# A minibinder for a bacterial ABM domain-containing protein

The target is an ABM domain-containing protein from bacteria. Its site comprises a helical stretch, the following loop and neighbouring strand residues.

Target sequence: MSILVRFTPTNLTKEKYQESVRLLEEAGLWPHPDGLEIHVFFGSEGSLRVSEIWDSQEQFGAFGAQLLPILNEIGIEFSGDPEIFEVHNISKR

Starting binder sequence: SVYMRHKRAFEKVYRIFLKLEKAYKNGDAKRMMKLLKQMVKVAKKAGDKKMYKVLKLFLDRHKKYSKNKKAVQMMMFFARFYLDGLKARYNQ

Backbone model:
């Protein structure tokens, strides 16, 4: 079952985001980790966010094992768990 | 069969994970580390290379970041999603 994940970090900056991408690329996990369909980095300064669509809970969870140390090294923090929603449709031009 | 060996290992891992969640809620860091190591050992003994790899990553990262409450919270979130995803796959 495809899921939409919404990350709302408390302290994300464009610099921290770019560093996370760099570290993922060094690990060979970016831009196409298994099961990632869409990744969107969006928002305004002070409220930058990420939303993703994954093919499965399993793939998202497995990627999280790789992502966790990168978030910790950079110091990206969250006030709570990411929000999870079932995907019912995707329309793209 | 290999499938049944992996399924039985997963069921054991999942039962240990429920204990891990309880230890997490109780703030029992020593018990959390012990339970994570047990989960990895079960996957390794069963020869489930995919599950072993993922659980080993959680253990290794937890060894480094176990004193960071936010890091532990996120580890538990990702571990829950991974194992619940496996549960759904084995229950099809």
């Amino acid at each position: 079952m495809s899921i939409l994940v919404r990350f709302t970090p408390t302290n994300l900056t464009k610099e921290k985001y770019q560093e996370s991408v760099r570290l993922l690329e060094e690990a060979g996990l970016w831009p196409h980790p298994d099961g990632l369909e869409i990744h969107v980095f969006f928002g305004s300064e002070g409220s930058l966010r990420v939303s993703e669509i994954w093919d499965s809970q399993e793939q998202f969870g497995a990627f999280g094992a790789q992502l966790l140390p990168i978030l910790n090294e950079i110091g990206i923090e969250f006030s709570g768990d990411p929000e999870i929603f079932e995907v019912h449709n995707i329309s793209k031009r | 069969s290999v499938y049944m060996r992996h399924k039985r290992a997963f069921e054991k891992v999942y039962r240990i994970f429920l204990k891990l969640e309880k230890a997490y809620k109780n703030g029992d860091a020593k018990r959390m580390m012990k339970l994570l190591k047990q989960m990895v050992k079960v996957a390794k003994k069963a020869g489930d290379k995919k599950m072993y790899k993922v659980l080993k990553l959680f253990l290794d990262r937890h060894k480094k970041y176990s004193k960071n409450k936010k890091a532990v919270q996120m580890m538990m979130f990702f571990a829950r999603f991974y194992l619940d995803g496996l549960k759904a796959r084995y229950n099809q």

The 92-residue binder meets this site with helices 3 and 4. All structures and binding outcomes here are computed, not measured. Each trial edits the working design, meaning the best binder so far. Residues belong to the binder unless identified as the target's.

## Along the target's helical stretch

Trial 1. With A71S, Q73N and Y82S, is the binder expected to hold the target more firmly?

Prediction: No, much less firmly. Tyr82 originally rests against target Glu58, Gly61 and Ala62, while Ala71 and Gln73 only graze the surface. The variant cannot be placed reliably, so its contacts are unknown. Losing the ring is a plausible cause, though this trial does not isolate it.

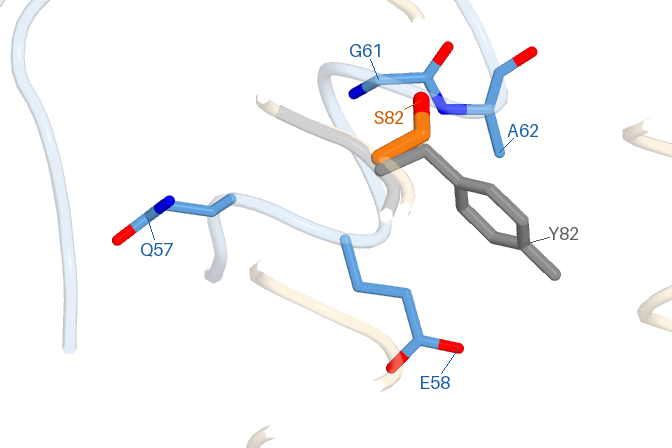
Y82S overlaid on the starting pose near target Glu58, Gly61 and Ala62, with the old side chain gray, the new one orange and target residues blue. Dashes in these pictures mark polar contacts in a single prediction; only those that persist from model to model count as bonds in the text.

Trial 2. Should Y65F, Y82H and R89K together count as a downgrade?

Prediction: Yes, a downgrade. His82 keeps the tyrosine's neighbours and adds hydrogen bonds to the target backbone. However, Lys89 loses arginine's salt bridge to target Glu58, Phe65 retains target Asn72 but not target Pro69, and Met74 leaves target Phe78. These losses may outweigh the new bonds.

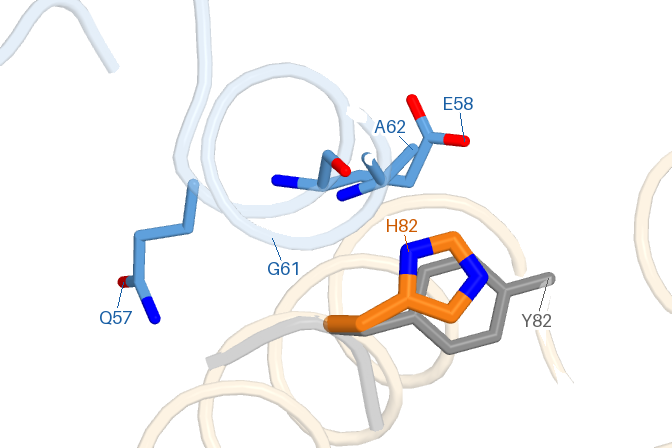
Y82H beside target Glu58, Gly61 and Ala62.

Trial 3. If V54F were the only difference, would modelled binding remain the same?

Prediction: No, it would decrease. Val54 touches target Ala62, and phenylalanine also reaches target Ala65. Although Phe81 gains a backbone hydrogen bond to target Gln57, Phe58, Met74 and Phe77 all lose packing, suggesting that the extra bulk unsettles the fit.

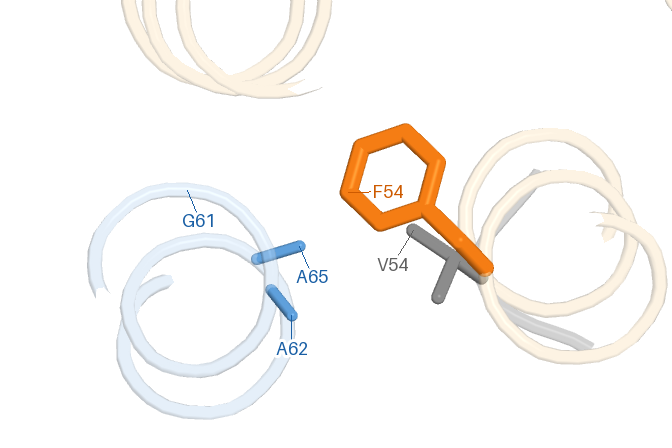
V54F beside target Gly61, Ala62 and Ala65.

Trial 4. Are F58L, Y65N and Q73S likely to hurt the interaction?

Prediction: Yes, they likely hurt it. Leu58 still meets target Ala65, and position 73 stays peripheral. Tyr65 lies against target Pro69 and Asn72, whereas Asn65 merely brushes the latter. Met75 also parts from target Leu68. Thinner packing may be responsible, but no single edit can be blamed.

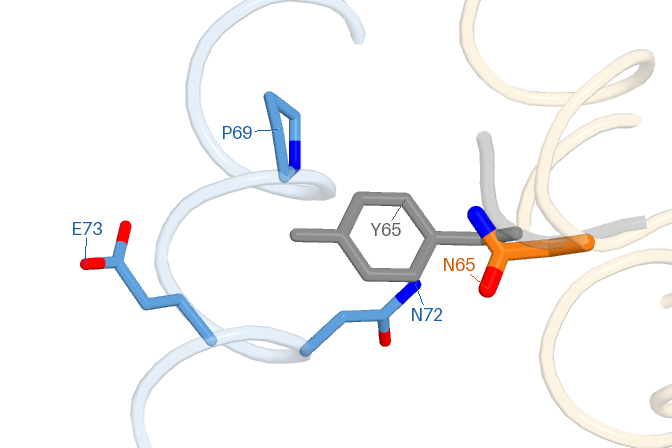
Y65N beside target Pro69 and Asn72.

## The target's loop and neighbouring helical surface

Trial 5. Is the Q73R variant expected to bind less or more avidly?

Prediction: More avidly. Gln73 only skims target Gly80 and Asp81, while the longer, positively charged arginine forms a salt bridge with that aspartate. A definite polar contact with the loop probably explains the gain. Q73R enters the working design.

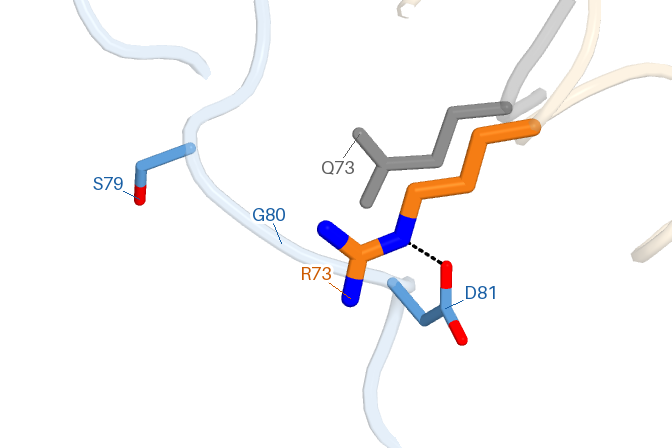
Q73R beside target Ser79, Gly80 and Asp81.

Trial 6. Does the variant with R61H, F81H and Y82I gain or lose predicted affinity?

Prediction: It loses affinity. His61 trades contact with target Pro69 for a hydrogen bond to target Asn72. His81 no longer reaches target Ile3, and Ile82 gives up target Glu58. Branched isoleucine may cover the helix less well than a flat ring, though the edits' effects are entangled.

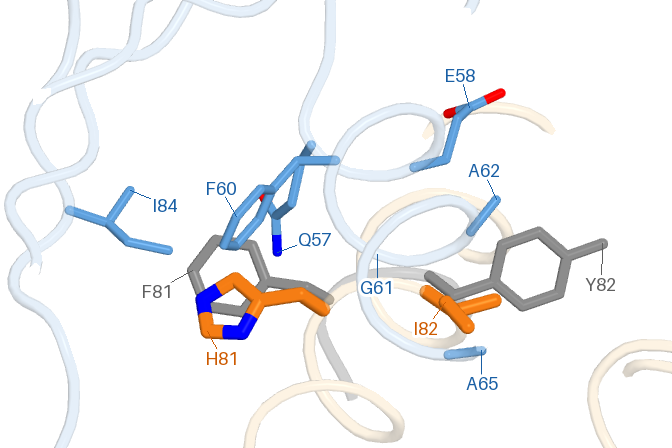
F81H and Y82I near target Gln57, Glu58, Phe60, Gly61 and Ile84.

Trial 7. With Y82F, would the modelled binder hold on more firmly?

Prediction: No, about as firmly as before. Phenylalanine covers target Glu58, Gly61 and Ala62 just as tyrosine does, which suggests that the ring matters more than the hydroxyl. The working design keeps Tyr82.

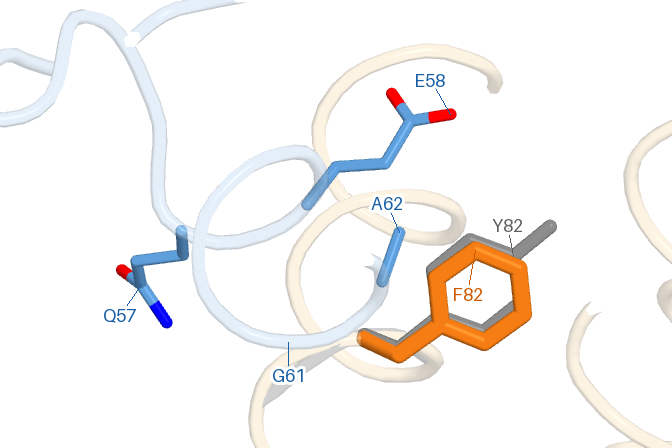
Y82F beside target Glu58, Gly61 and Ala62.

Trial 8. Is the combination of R61T, K70E and L86I a downgrade?

Prediction: No, a large upgrade. Lys70 forms a salt bridge with target Glu77. Glu70 instead nestles against target Glu77 and Phe78 and hydrogen-bonds to the latter's backbone, as Arg73 now does too. Thr61 keeps target Leu68 but loses target Pro69, and Ile86 still meets target Glu58.

The backbone bonds might offset repulsion between the glutamates, but the contacts do not readily explain so large a gain or single out an edit. All three are carried forward.

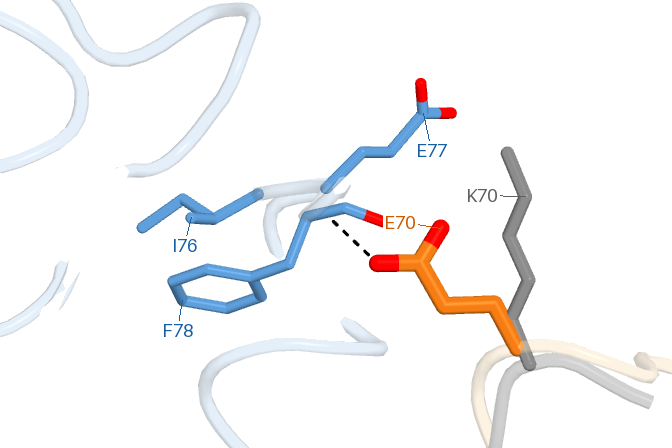
K70E beside target Ile76, Glu77 and Phe78.

Trial 9. If F58M, R73Y and M74Y were the only differences, would computed binding stay the same?

Prediction: No, it would decrease. Tyr73 hydrogen-bonds to target Asp81 but lacks arginine's salt bridge and backbone bond. Tyr74 bonds to the backbone of target Phe78 while losing methionine's packing against target Leu68 and Pro82. Met58 retains target Ala65, but Glu70 and Phe77 shed contacts. Rigid tyrosines may fit this loop less well than the flexible originals.

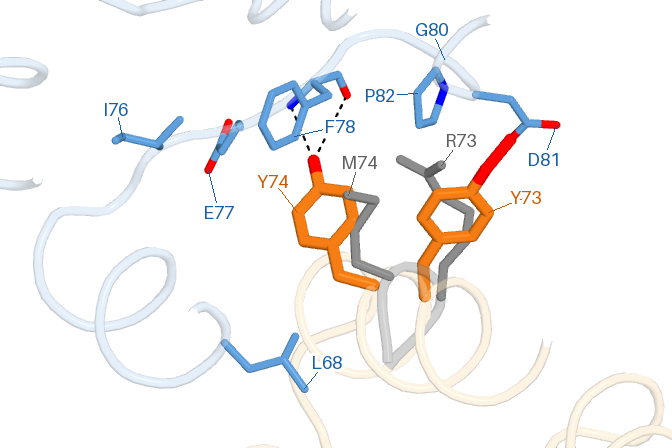
R73Y and M74Y near target Leu68, Phe78, Asp81 and Pro82.

## The hydrophobic centre and its borders

Trial 10. Are T61F, F78Y and I86L likely to harm the interaction?

Prediction: No, it probably stays about the same. Phe61 extends beyond target Leu68 to target Pro69 and Asn72. Binder Tyr78 keeps target Phe60 and Gly64 but exchanges target Phe7 for target Leu68, and Leu86 retains target Glu58. Gains and losses may cancel, and none of the edits is kept.

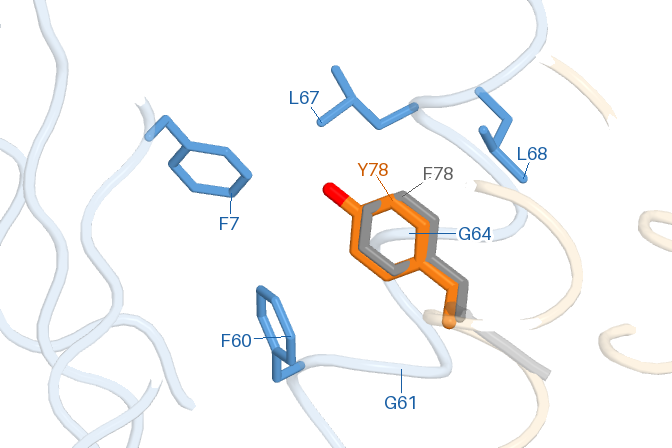
Binder F78Y among target Phe7, Phe60, Gly64 and Leu68.

Trial 11. Is the T61I variant predicted to bind less or more avidly?

Prediction: About equally avidly. Isoleucine keeps target Leu68 and adds target Ala65 and Pro69. Elsewhere, Glu70 no longer sits close to a like charge, but Arg73 loses its backbone bond and Met75 leaves target Leu68. The changes appear to balance, and Thr61 stays.

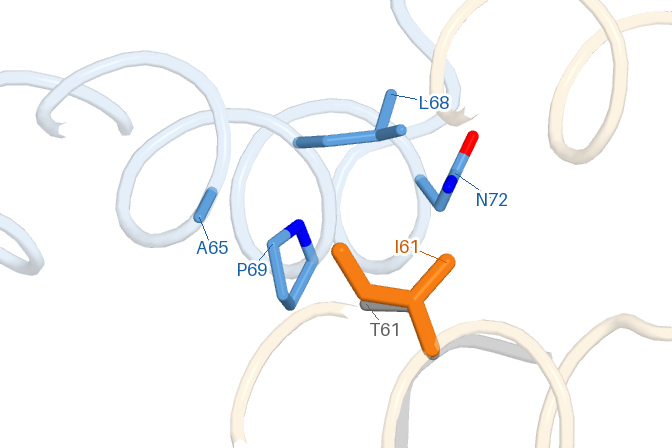
T61I beside target Ala65, Leu68 and Pro69.

Trial 12. Does the R73H variant gain or lose computed affinity?

Prediction: Neither; affinity is roughly conserved. Histidine lies against target Asp81 and hydrogen-bonds to it, replacing arginine's salt bridge and wider loop contacts, while Met74 loses target Phe78. A well-placed polar partner for the aspartate may be enough. Arg73 is retained.

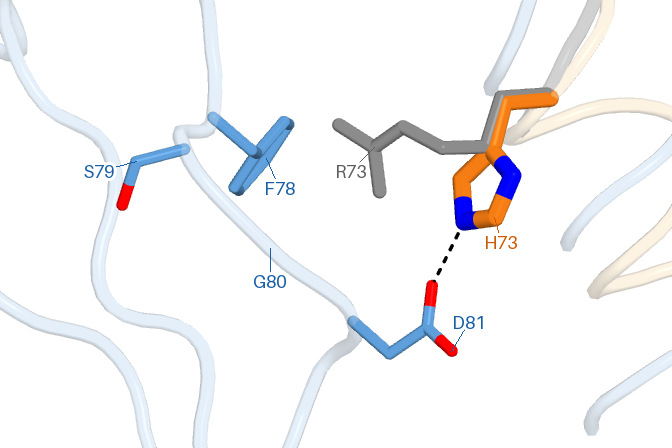
R73H beside target Phe78, Gly80 and Asp81.

## Around target Glu58 and Gly61

Trial 13. With Y82S alone, is the binder expected to grip more firmly?

Prediction: No, much less firmly. Serine touches only target Gly61, giving up target Glu58 and Ala62, and a new backbone hydrogen bond between Phe81 and target Gln57 does not compensate. Glycine and alanine leave a shallow patch on the target helix, which a broad ring probably covers far better than serine.

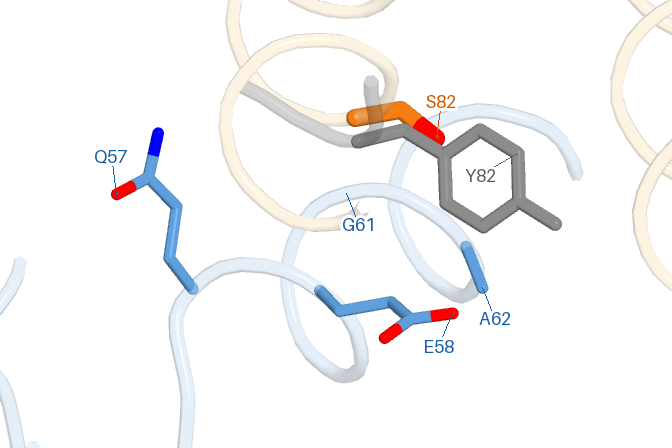
Y82S beside target Glu58, Gly61 and Ala62.

Trial 14. Should the variant with L57V, Y82K and R89Y be considered a downgrade?

Prediction: Yes, a large downgrade. Lys82 keeps only target Gly61, and Tyr89 makes no lasting contact in place of the salt bridge to target Glu58. Val57 shifts from target Ala65 and Gln66 to target Pro69, while binder Val54, Phe78 and Ile86 lose packing. Removing both ring and salt bridge plausibly loosens this end of the interface.

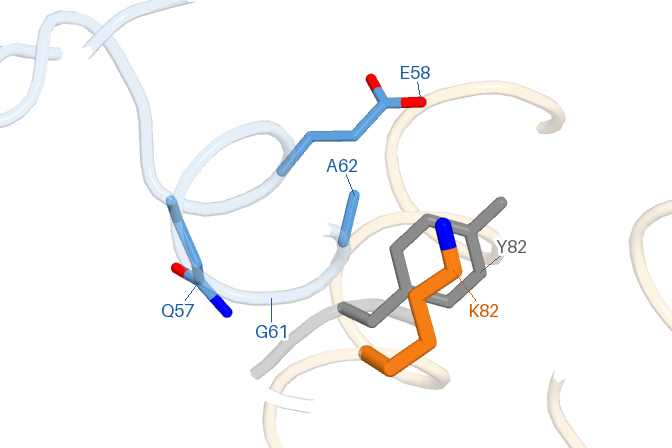
Y82K beside target Glu58, Gly61 and Ala62.

## Target Asn72 and Gln57, at opposite ends of the helical stretch

Trial 15. If only F58E, E70K and A71H changed, would modelled binding remain the same?

Prediction: Yes, about the same. Binder Glu58 still touches target Ala65. Lys70 restores the salt bridge to target Glu77, but both it and Arg73 lack the earlier bonds to the backbone of target Phe78. His71 packs against target Leu68 and hydrogen-bonds to target Asn72, both of which alanine hardly reaches. This may be an even trade, and the edits are not kept.

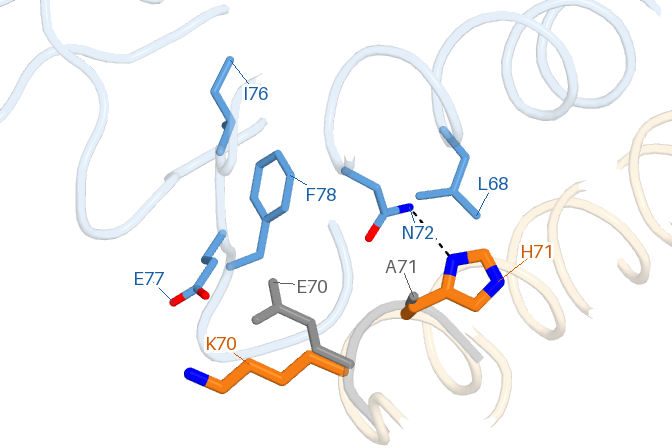
E70K and A71H near target Leu68, Asn72, Glu77 and Phe78.

Trial 16. Is Y65T likely to hurt the interaction?

Prediction: No, it probably changes little. Threonine preserves tyrosine's contact with target Asn72, and Thr61 picks up target Pro69. The ring seems dispensable in this setting, although Tyr65 stays.

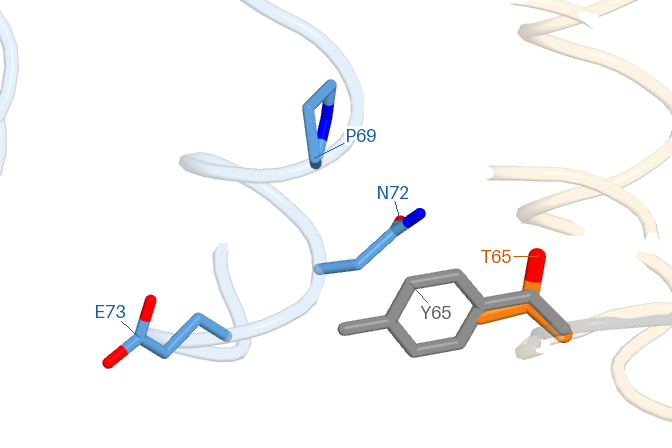
Y65T beside target Pro69 and Asn72.

Trial 17. Is the Y65S variant expected to bind less or more avidly?

Prediction: About equally avidly. Serine replaces packing against target Asn72 with a hydrogen bond, and Thr61 again reaches target Pro69. Either kind of contact with the asparagine may suffice. The working design is unchanged.

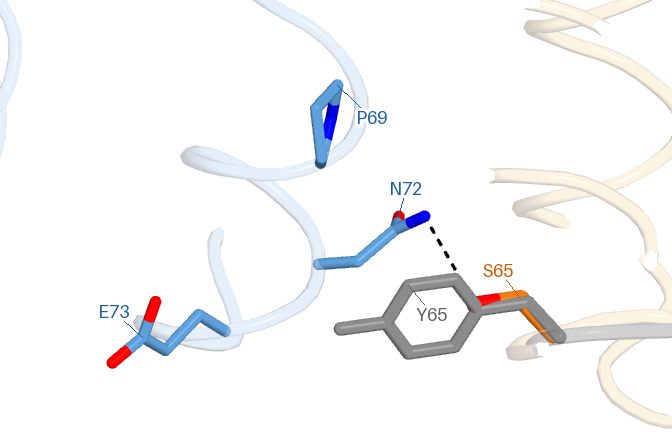
Y65S beside target Pro69 and Asn72.

Trial 18. Does the variant with T61Y, F81N and I86L gain or lose modelled affinity?

Prediction: It gains affinity. Where threonine meets only target Leu68, Tyr61 spans target Leu68, Pro69 and Asn72, hydrogen-bonding to the asparagine. Asn81 gives up target Ile84 but keeps target Phe60 and hydrogen-bonds to target Gln57. Leu86 still touches target Glu58, against which Arg89 now packs too. Phe58 adds target Leu68, and Arg73 bonds to the backbone of target Ser79.

Pairing packing with hydrogen bonds may account for the gain, though no edit can be credited alone. All three are kept.

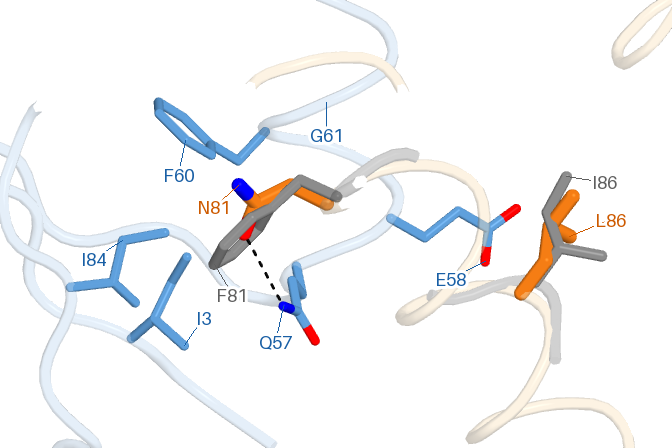
F81N and I86L near target Gln57, Glu58, Phe60 and Ile84.

## The whole interface

The best design overall comes from trial 18 and is predicted to bind far better than the start. It differs by R61Y, K70E, Q73R and F81N, with position 86 back at leucine.

Final binder sequence: SVYMRHKRAFEKVYRIFLKLEKAYKNGDAKRMMKLLKQMVKVAKKAGDKKMYKVLKLFLDYHKKYSKNKEAVRMMMFFARNYLDGLKARYNQ

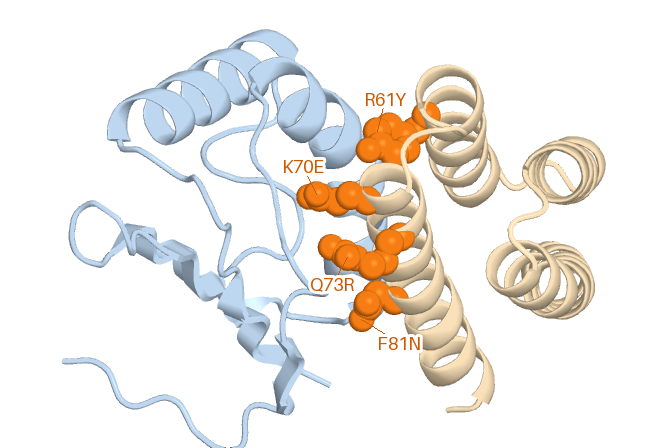
The final complex, with the target pale blue, the binder pale orange and side chains that differ from the start as orange spheres.

The predictions most clearly favor tyrosine or phenylalanine at binder position 82, covering target Glu58, Gly61 and Ala62, and arginine or histidine at 73, engaging target Asp81. Single edits support both preferences.

Combined edits favor Tyr61 and Asn81 as hydrogen-bonding partners for target Asn72 and Gln57. Glu70 bonds to the loop backbone, although lysine does about as well alongside other edits. The best model also keeps a hydrophobic centre of binder Met74, Met75, Phe77 and Phe78, with Arg89 and Lys50 pairing with target Glu58. Position 65 tolerates small polar side chains that still reach target Asn72.

The predictions argue against serine at 82 and bulky phenylalanine at 54. Less certainly, because the edits come in groups, they also disfavor lysine, isoleucine or histidine at 82, paired tyrosines at 73 and 74, and giving up the salt bridge from Arg89.